# A nanobody at the arginine of a Bacteroidota nucleotidyltransferase

An arginine sits near the end of a helix in this nucleotidyltransferase from Bacteroidota, offering a binder both a positive charge and a long carbon stalk to lean on. Around it lie histidines, tyrosines and the hydrophobic side of another helix. A series of nanobody variants was ranked against this site. All structures and binding outcomes here were computed rather than measured.

Target sequence: MLQTQTVSENTLALIKRLMADPQLNDFLLVGGTALALTIGHRLSVDIDLFAFDSFDAALIANHLKSVYYAEEVKPRESSLICFIDQVKVDLITHPYPEVSPHNQIDGIRIMSLSDIAAMKLHAIVRSGSRLKDFVDICFLLEKMPLAEMYAAYEEKYSPHSRAAVARMALTDTSGVNLNDEIRLSYLSFNWEATKQRLQEALEFTQKIFPAMKQNRIRNDPPEKKRGFRM

Starting nanobody: DVQLVESGGGLVQAGGSLRLSCAASGFTVNNVLMYWGRQAPGKGREWVSGILANRDLTAYASSVKGRFTISRDNAKNTLYLQMNNLKPEDTALYYCARDSEDEGDPDDLEYWGQGTQVTVSS

Predicted structure:
């Protein structure tokens, strides 16, 4: 079930060790690595751990230093960034309710796809410059329609209709930093194909997309042509 | 030390106009998602309009699109809402808000002001 080819062996072992640590029972694996382990679309290198309630960052920092030999440990009131064996690990209080129950797979507590989709939409609303956020939405569209992502976003971050803001942010890819590196699991990365799928999803918000395939361009591209380049 | 102070509300006849201001301190309005919300008596909060960080992209609730315009003045660190062709159903307490700047920072929470009352008489 987990797509372990998306992370290094060292990173996977570290995730499992962190998940088994009683001091970290309240933390869920989230972000790009949680998504990559779930849907298998790209390589991911960072470990993001979210807890709903605040935690004692100084206490956790001392634990990570003594048990994991964590380096560059930077605790704040309710967050902590460090490096363990050169892997970046973020521990963060995320005081937003889960839209759907998290999963537990192979001992790993993983935030739901609905919650990850909501978080990715919010990241695009905030910044709109990170290539991987758009790529992640593009592959999430193979699992759920954009309308469902909008519903999750509005439930998680606002009782008011913030879907209009997310929709507007998705229409503007002009600020995306194309120098960011993306390593897909089975495909060469194609920004024009990514943009074309996003444009189609914006028009047909109930559509669930088929898996993106390299061989679709041989003779018969039943999906839209990929024509846009940077 | 984050502070949002709304002003410019008042009593106005239907069809009239008002311009609301939201003076911000403790952060830079251009660097975060800013929005206006409103709350009518006995009702839940309603999102009205938003303006994206570092971009001139704006969005509006369908009930106000074409009548309201959100903007910001970075030199004054101030958010505005120009409200034209006001209707009695626009009567509400209007507040500005900022979203968090960093999703993973629990100390960087959503903030909103106390609000300014807008009353539209028929």
């Amino acid at each position: 079930m987990l797509q372990t080819q998306t992370v290094s062996e060292n990173t996977l072992a570290l995730i499992k060790r962190l998940m088994a640590d009683p001091q970290l029972n309240d933390f869920l694996l989230v972000g790009g690595t949680a998504l990559a382990l779930t849907i298998g679309h790209r390589l991911s290198v960072d470990i993001d751990l979210f807890a709903f309630d605040s935690f004692d960052a100084a206490l956790i920092a001392n634990h990570l230093k003594s048990v994991y030999y964590a380096e560059e440990v930077k605790p704040r009131e309710s967050s902590l960034i460090c490096f363990i064996d050169q892997v970046k690990v973020d521990l963060i209080t995320h005081p937003y309710p889960e839209v759907s129950p998290h999963n537990q797979i192979d001992g790993i507590r993983i935030m739901s796809l609905s919650d990850i989709a909501a978080m990715k939409l919010h990241a695009i609303v905030r910044s709109g410059s990170r290539l991987k956020d758009f790529v992640d939405i593009c592959f999430l569209l193979e699992k759920m329609p954009l309308a469902e992502m909008y519903a999750a976003y509005e439930e998680k971050y606002s009782p008011h209709s913030r879907a209009a803001v997310a929709r507007m942010a998705l229409t503007d890819t002009s600020g995306v930093n194309l120098n960011d590196e993306i390593r897909l699991s089975y495909l060469s990365f194609n920004w024009e194909a990514t943009k074309q799928r996003l444009q189609e999803a914006l028009e047909f918000t109930q559509k669930i997309f088929p898996a993106m395939k390299q061989n679709r361009i041989r003779n018969d591209p039943p999906e839209k042509k990929r024509g846009f380049r940077m | 030390d984050v502070q949002l102070v709304e002003s410019g509300g008042g009593l106005v006849q239907a069809g009239g106009s008002l311009r609301l201001s939201c003076a911000a301190s403790g952060f830079t309005v251009n660097n975060v998602l800013m929005y206006w919300g409103r709350q009518a008596p006995g009702k839940g909060r309603e999102w009205v309009s938003g303006i994206l960080a570092n971009r001139d992209l704006t969005a509006y609730a369908s009930s106000v699109k074409g009548r309201f315009t959100i903007s910001r003045d970075n030199a004054k660190n101030t958010l505005y809402l120009q409200m034209n062709n006001l209707k009695p159903e626009d009567t509400a307490l209007y507040y500005c808000a900022r979203d968090s700047e960093d999703e993973g920072d629990p100390d960087d929470l959503e903030y909103w002001g106390q609000g300014t009352q807008v009353t539209v008489s028929s």

Numbering runs sequentially along each chain, without an antibody scheme, making that arginine Arg126. Each round edited the best design so far, called the baseline.

## CDR3 between Arg126 and Ser78

Round 1 put methionine in place of the nanobody's Ala59, isoleucine in place of Glu103 and leucine in place of Pro106. In CDR2, Ala59 had rested on target Ala164 and Val165. In CDR3, Glu103 had lain against target Arg126 and hydrogen-bonded to Tyr157, while Pro106 grazed target Ser78 and Ser79. The result was a large predicted loss. The model could not place the variant reliably, and no single edit could be blamed.

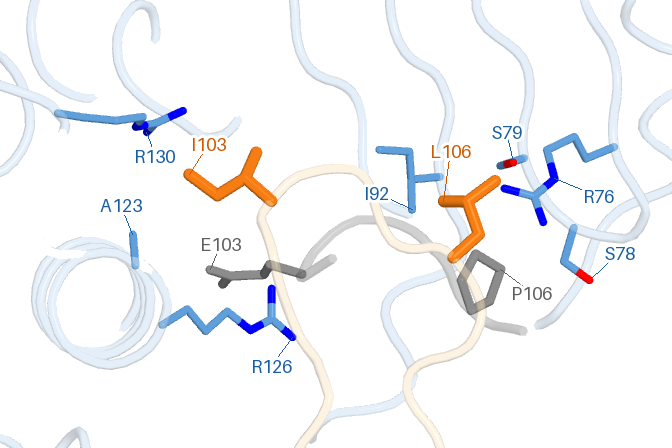
Isoleucine in place of Glu103 and leucine in place of Pro106, overlaid on the earlier pose, with old side chains gray, new ones orange and target residues, including Ser78 and Arg126, blue. Here and below, any dashes link polar atoms that lie close in one sampled model; the discussion ignores those that don't recur across predictions.

Round 2 tried only threonine in place of Pro106, beside the same target serines. This variant was less likely to bind, by the model, and had no dependable pose. Proline's contacts had been faint, so its value may have been in restraining the loop.

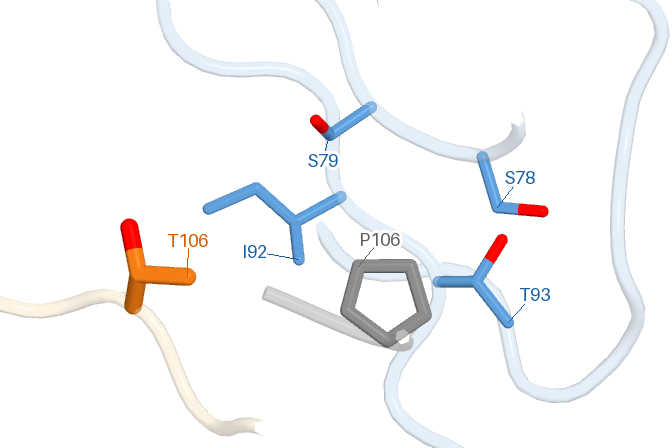
Threonine in place of Pro106, overlaid on the earlier pose near target Ser78, Ser79 and Thr93.

In round 3, asparagine in place of Glu103 altered the side chain that met target Arg126 and Tyr157. The edit was predicted to be harmful, and the starting design remained the baseline. The binding geometry was uncertain, but a shorter, neutral side chain plausibly lacked both the reach and the charge of glutamate.

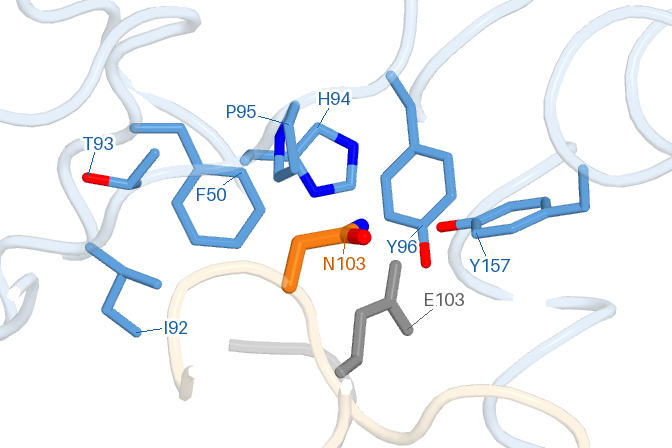
Asparagine in place of Glu103, superimposed on the earlier pose beside target His94, Tyr96 and Tyr157.

## CDR2 against the helices

Round 4 put proline in place of Ala53, a CDR2 residue that only brushed target Arg126. It brought a large predicted gain, and Pro53 entered the baseline. The ring packed against Arg126, probably covering more of it than a methyl group could. Proline may also have steadied the loop carrying the nanobody's Leu52 and Arg55.

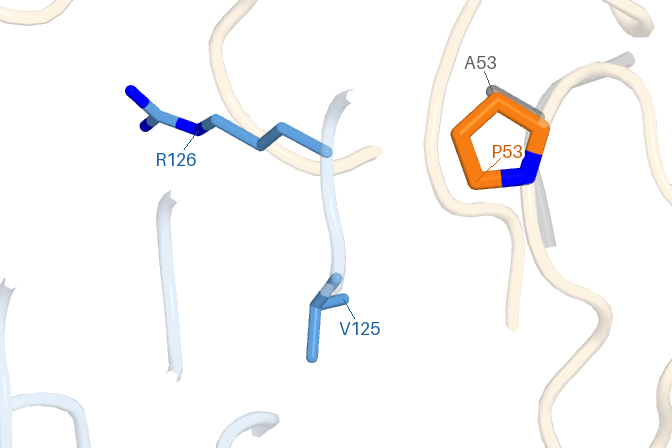
Proline in place of Ala53, next to target Val125 and Arg126.

Round 5 combined isoleucine in place of Leu57, proline in place of Ala59 and threonine in place of Asp107. Leu57 had touched target Met168 and Asp172, Ala59 had met target Ala164 and Val165, and Asp107 had sat near the like-charged target Glu77. The combination was much less likely to bind, by the model.

Ile57 kept the same partners, Pro59 traded Ala164 for Met168, and Thr107 made no lasting contact. The nanobody's Leu33 also lost target Val165. Disturbed packing along the helix may have outweighed any relief from charge repulsion.

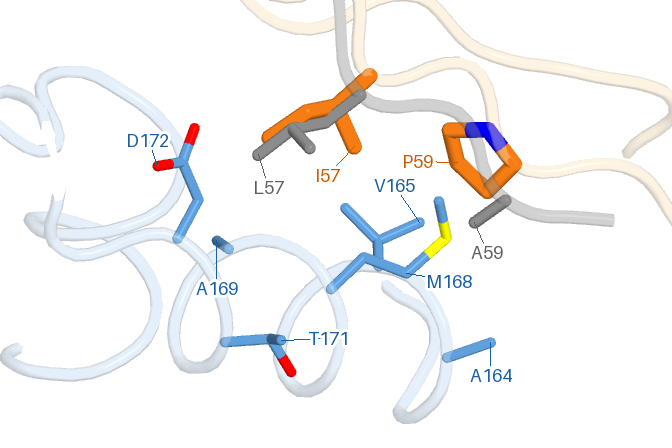
Isoleucine in place of Leu57 and proline in place of Ala59, with target Ala164, Val165, Met168 and Asp172.

Round 6 brought lysine in place of Arg55, isoleucine in place of Pro106 and arginine in place of Glu110. Arg55 had hydrogen-bonded to the backbone of target Ile124 and Val125, Pro106 had leaned on target Ser78, and Glu110 had bonded to target His160. A large predicted loss followed, with no trustworthy pose. Lysine cannot reproduce arginine's broad spread of hydrogen-bond donors, though the other edits could equally have contributed.

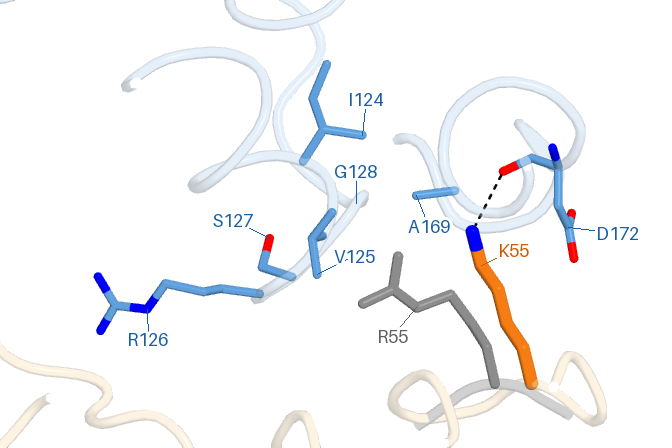
Lysine in place of Arg55, near target Ile124, Val125, Arg126 and Ser127.

The sole edit in round 7 was aspartate in place of Leu52, which had nestled against target Val165 and Ala169. It was predicted to be very harmful, and the model found no convincing arrangement. Those nonpolar neighbors probably offered a carboxylate nothing in return for shedding its water.

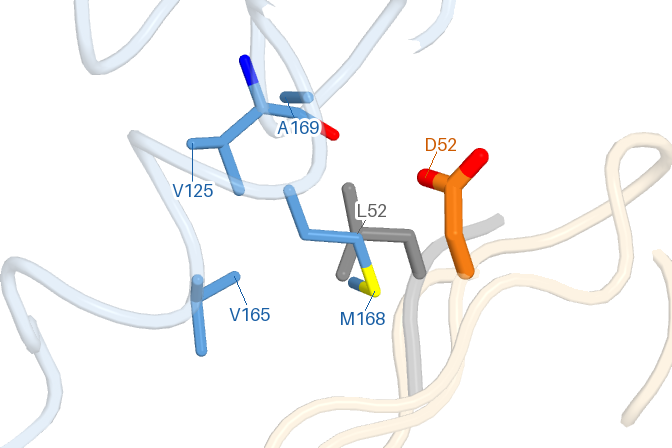
Aspartate in place of Leu52, with target Val125, Val165, Met168 and Ala169.

## The loops around Arg126 and His122

Round 8 edited CDR3, with leucine in place of Glu101, proline in place of Glu103 and glycine in place of Glu110. Glu101 had lacked a steady partner, Glu103 had formed a salt bridge with target Arg126 in this baseline, and Glu110 had packed against and bonded to target His160. The variant was more likely to bind, by the model, and all three edits were carried forward.

The backbone of Leu101 hydrogen-bonded to Arg126, and Pro103 rested on target His122 and Arg126. Gly110 hardly reached His160, but the backbone of the nanobody's Leu109 gained a bond to it. Together these contacts may have repaid the lost salt bridge and the lost contact between nanobody Leu33 and target Val125.

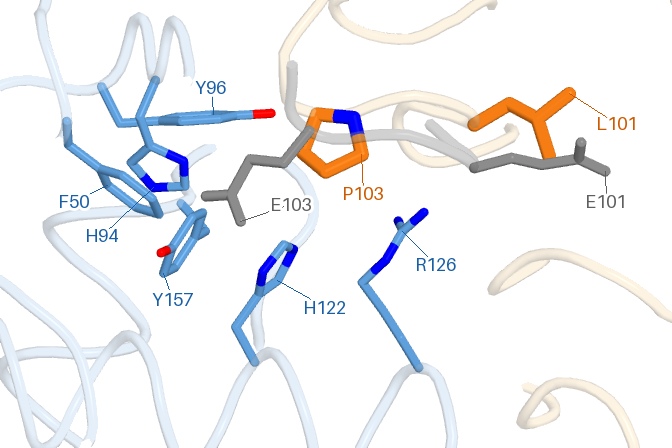
Proline in place of Glu103 and leucine in place of Glu101, with target His122, Arg126 and Tyr157.

Round 9 tested serine in place of Leu52, threonine in place of Arg55 and tyrosine in place of Asp102. Leu52 had covered target Val165 and Ala169, Arg55 had held the backbone of target Ile124 and Val125, and Asp102 had skimmed target Arg126. The predicted loss was large, and the pose was unresolved. Small polar residues probably replaced neither leucine's packing nor arginine's reach, although the tyrosine's effect could not be separated.

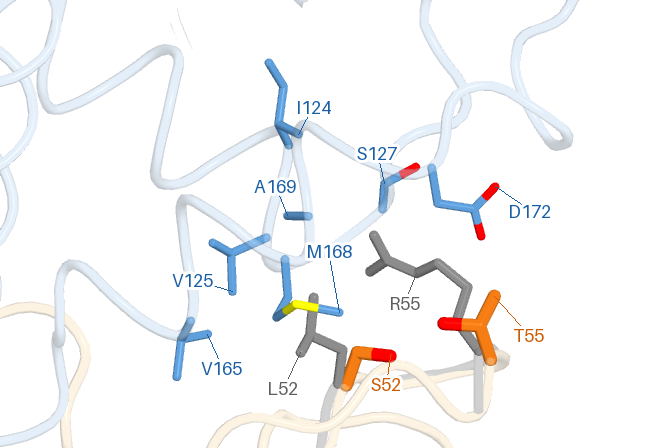
Threonine in place of Arg55 and serine in place of Leu52, overlaid on the earlier pose near target Ile124, Val125, Val165 and Ala169.

Round 10 put lysine in place of Asp102, at the fringe of target Arg126, and glutamate in place of Pro103, which had lain on target His122 and Arg126. The pair was predicted to be helpful and joined the baseline.

Lys102 still only grazed Arg126, while the restored Glu103 now hydrogen-bonded to target His94 and His122. Elsewhere in the nanobody, Leu33 regained target Val125, Ser100 gained a bond to target Arg126, and Pro106 reached target Thr93. Glutamate seemed to sit differently in the edited loop, but neither edit could take the credit alone.

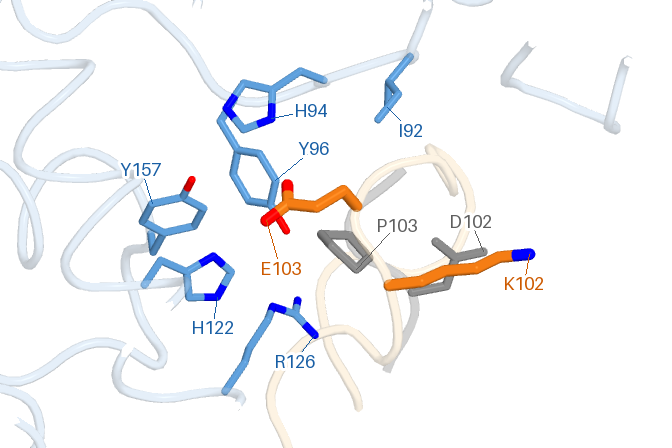
Glutamate in place of Pro103 and lysine in place of Asp102, beside target His94, His122 and Arg126.

Round 11 used histidine in place of Tyr35, glutamate in place of Lys102 and glutamine in place of Glu103. Tyr35, in CDR1, had packed against and hydrogen-bonded to target His160. Lys102 had brushed target Arg126, and Glu103 had bonded to target His94 and His122. By the model, this design was far less likely to bind.

His35 kept the packing without the bond, Glu102 and Gln103 made only glancing contacts, and nanobody Ser100 lost its bonds to Arg126. The thinner polar network was a likely cause.

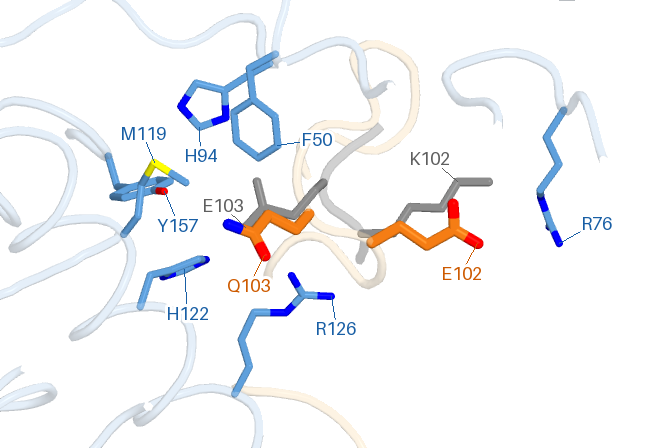
Glutamine in place of Glu103 and glutamate in place of Lys102, with target His94, His122 and Arg126.

In round 12 came glutamate in place of Leu101, whose backbone had bonded to target Arg126, and proline in place of Glu103, the partner of target His94 and His122. Together they were predicted to be very harmful. Glu101 found no stable contact, and Pro103 simply leaned on Arg126. Proline had been acceptable alongside Leu101 in round 8, so giving up the hydrogen bonds at both positions may have been the problem.

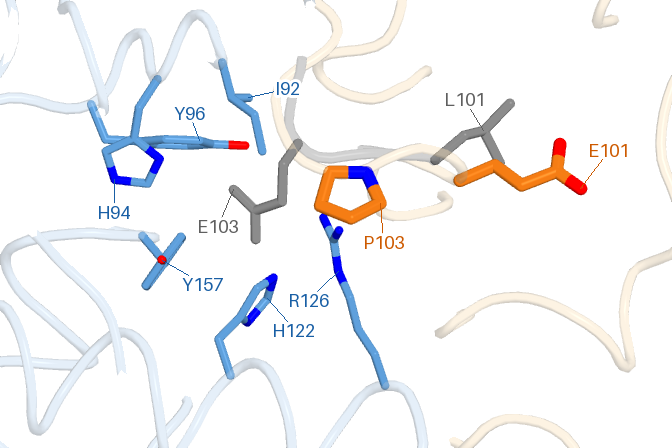
Proline in place of Glu103 and glutamate in place of Leu101, near target His94, His122 and Arg126.

## The His160 loop and its neighbors

Round 13 paired arginine in place of Tyr35 with threonine in place of Pro106. The tyrosine had engaged target His160, while the proline lay across target Ser78, Thr93 and Pro95. This produced a large predicted loss.

Arg35 preserved both packing and hydrogen bonding with His160, but Thr106 retained only a faint touch on Pro95. The nanobody's Leu52, Arg55 and Asp99 also lost packing contacts, although its Glu103 gained target Phe50. Round 2 suggested that the threonine was at least partly responsible.

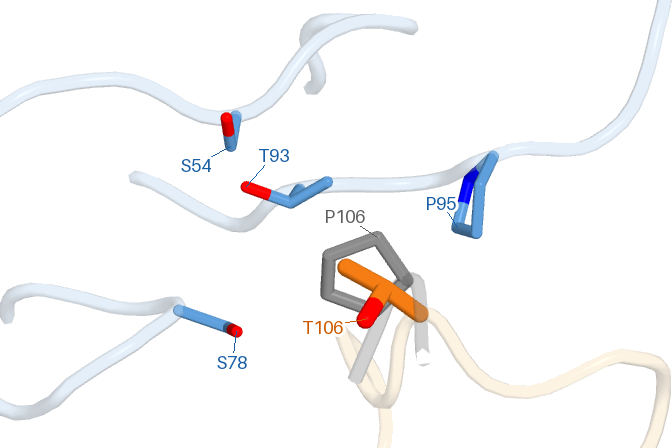
Threonine in place of Pro106, with target Ser78, Thr93 and Pro95.

Round 14 put phenylalanine in place of Tyr35 and aspartate in place of Glu103, trimming the residues that bonded to target His160 and to target His94 and His122, respectively. The variant was less likely to bind, by the model. Phe35 still packed against His160 but had no hydroxyl to bond with. Asp103 formed a salt bridge with target Arg126, which lost its bond to nanobody Leu101. The shorter acid perhaps could not reach the histidines.

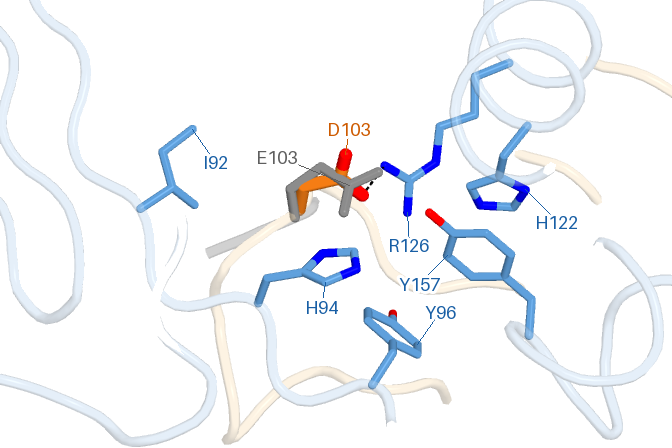
Aspartate in place of Glu103, among target His94, His122 and Arg126.

Round 15 introduced asparagine in place of Leu52 and tyrosine in place of Asp99. Leu52 had sat on target Val165 and Ala169, and Asp99 had hydrogen-bonded to target His122 while touching His160. The edits were predicted to be strongly harmful, and no reliable complex emerged. Either a polar amide on the hydrophobic patch or a bulky ring between the histidines could have accounted for it.

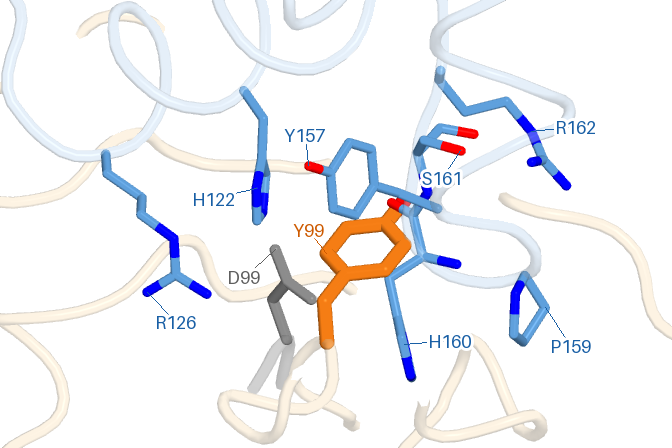
Tyrosine in place of Asp99, laid onto the earlier pose near target His122, His160 and Arg162.

## Val125, Val165 and the rim

Round 16 tried tyrosine in place of Leu52, over target Val165 and Ala169, and asparagine in place of Arg55, which had bonded to the target backbone from Ile124 to Arg126. The outcome was a large predicted loss, with the nanobody's placement left uncertain. Tyrosine may have been too bulky, asparagine too short, or both.

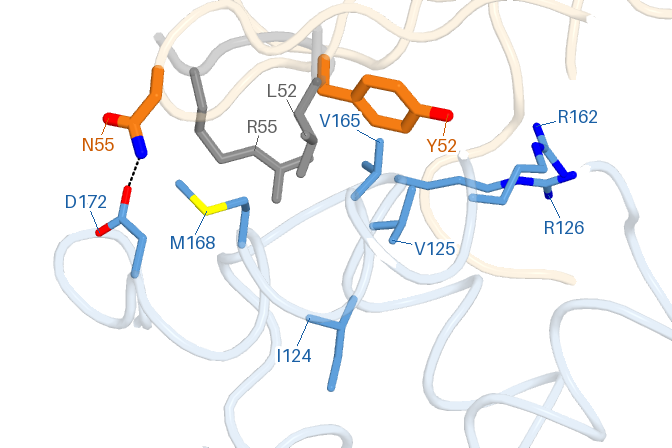
Asparagine in place of Arg55 and tyrosine in place of Leu52, with target Ile124, Val125, Arg126 and Val165.

Round 17 combined valine in place of Leu33, serine in place of Gly104 and glutamate in place of Gly110. Leu33 had spanned target Val125 and Val165. Gly104 had lightly touched target Ser78, Ile92 and Thr93, and Gly110 had grazed target His160. The design was much less likely to bind, by the model.

Val33 scarcely reached Val125, Ser104 made only weak contacts, and Glu110 rested on target Pro159. Hydrogen bonds from nanobody Tyr35 to target His160 and from nanobody Asp99 to target His122 disappeared, suggesting that the disturbance spread beyond the edited positions.

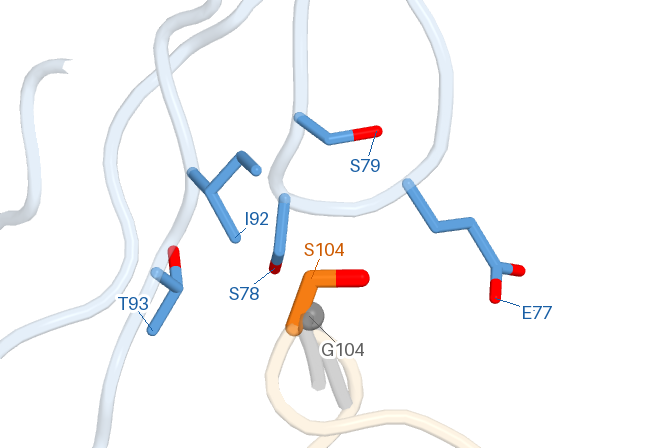
Serine in place of Gly104, near target Glu77, Ser78, Ile92 and Thr93.

## The whole interface

The best design was the baseline from round 10, a large predicted gain over the start with a confidently modelled interface. It differed by Pro53, Leu101, Lys102 and Gly110.

Final nanobody: DVQLVESGGGLVQAGGSLRLSCAASGFTVNNVLMYWGRQAPGKGREWVSGILPNRDLTAYASSVKGRFTISRDNAKNTLYLQMNNLKPEDTALYYCARDSLKEGDPDDLGYWGQGTQVTVSS

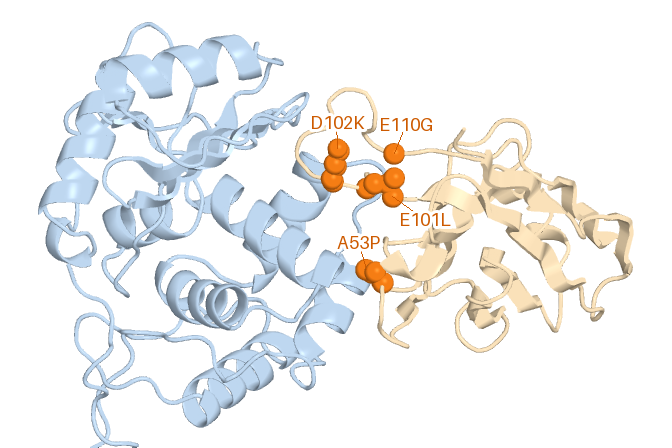
The final complex, with the target pale blue, the nanobody pale orange and side chains that differ from the start as orange spheres.

Against the target's helices, the predictions favored nonpolar side chains of the right size: leucines at nanobody positions 33, 52 and 57, and a small alanine at 59. Proline at 53, against target Val125 and Arg126, had the clearest individual support. Beside it, a long arginine at 55 supplied hydrogen bonds to the target backbone.

Around the target's histidines, they favored nanobody Tyr35 with its hydroxyl, a compact Asp99 and the length and charge of Glu103. Nanobody Ser100 and the backbone of Leu101 held target Arg126, while Pro106 covered target Ser78, Thr93 and Pro95. Many of these preferences rested on combined edits and were therefore tentative. The predictions argued most directly against an acid at 52, asparagine at 103 and threonine at 106, and more loosely against shortening Leu33 or Arg55.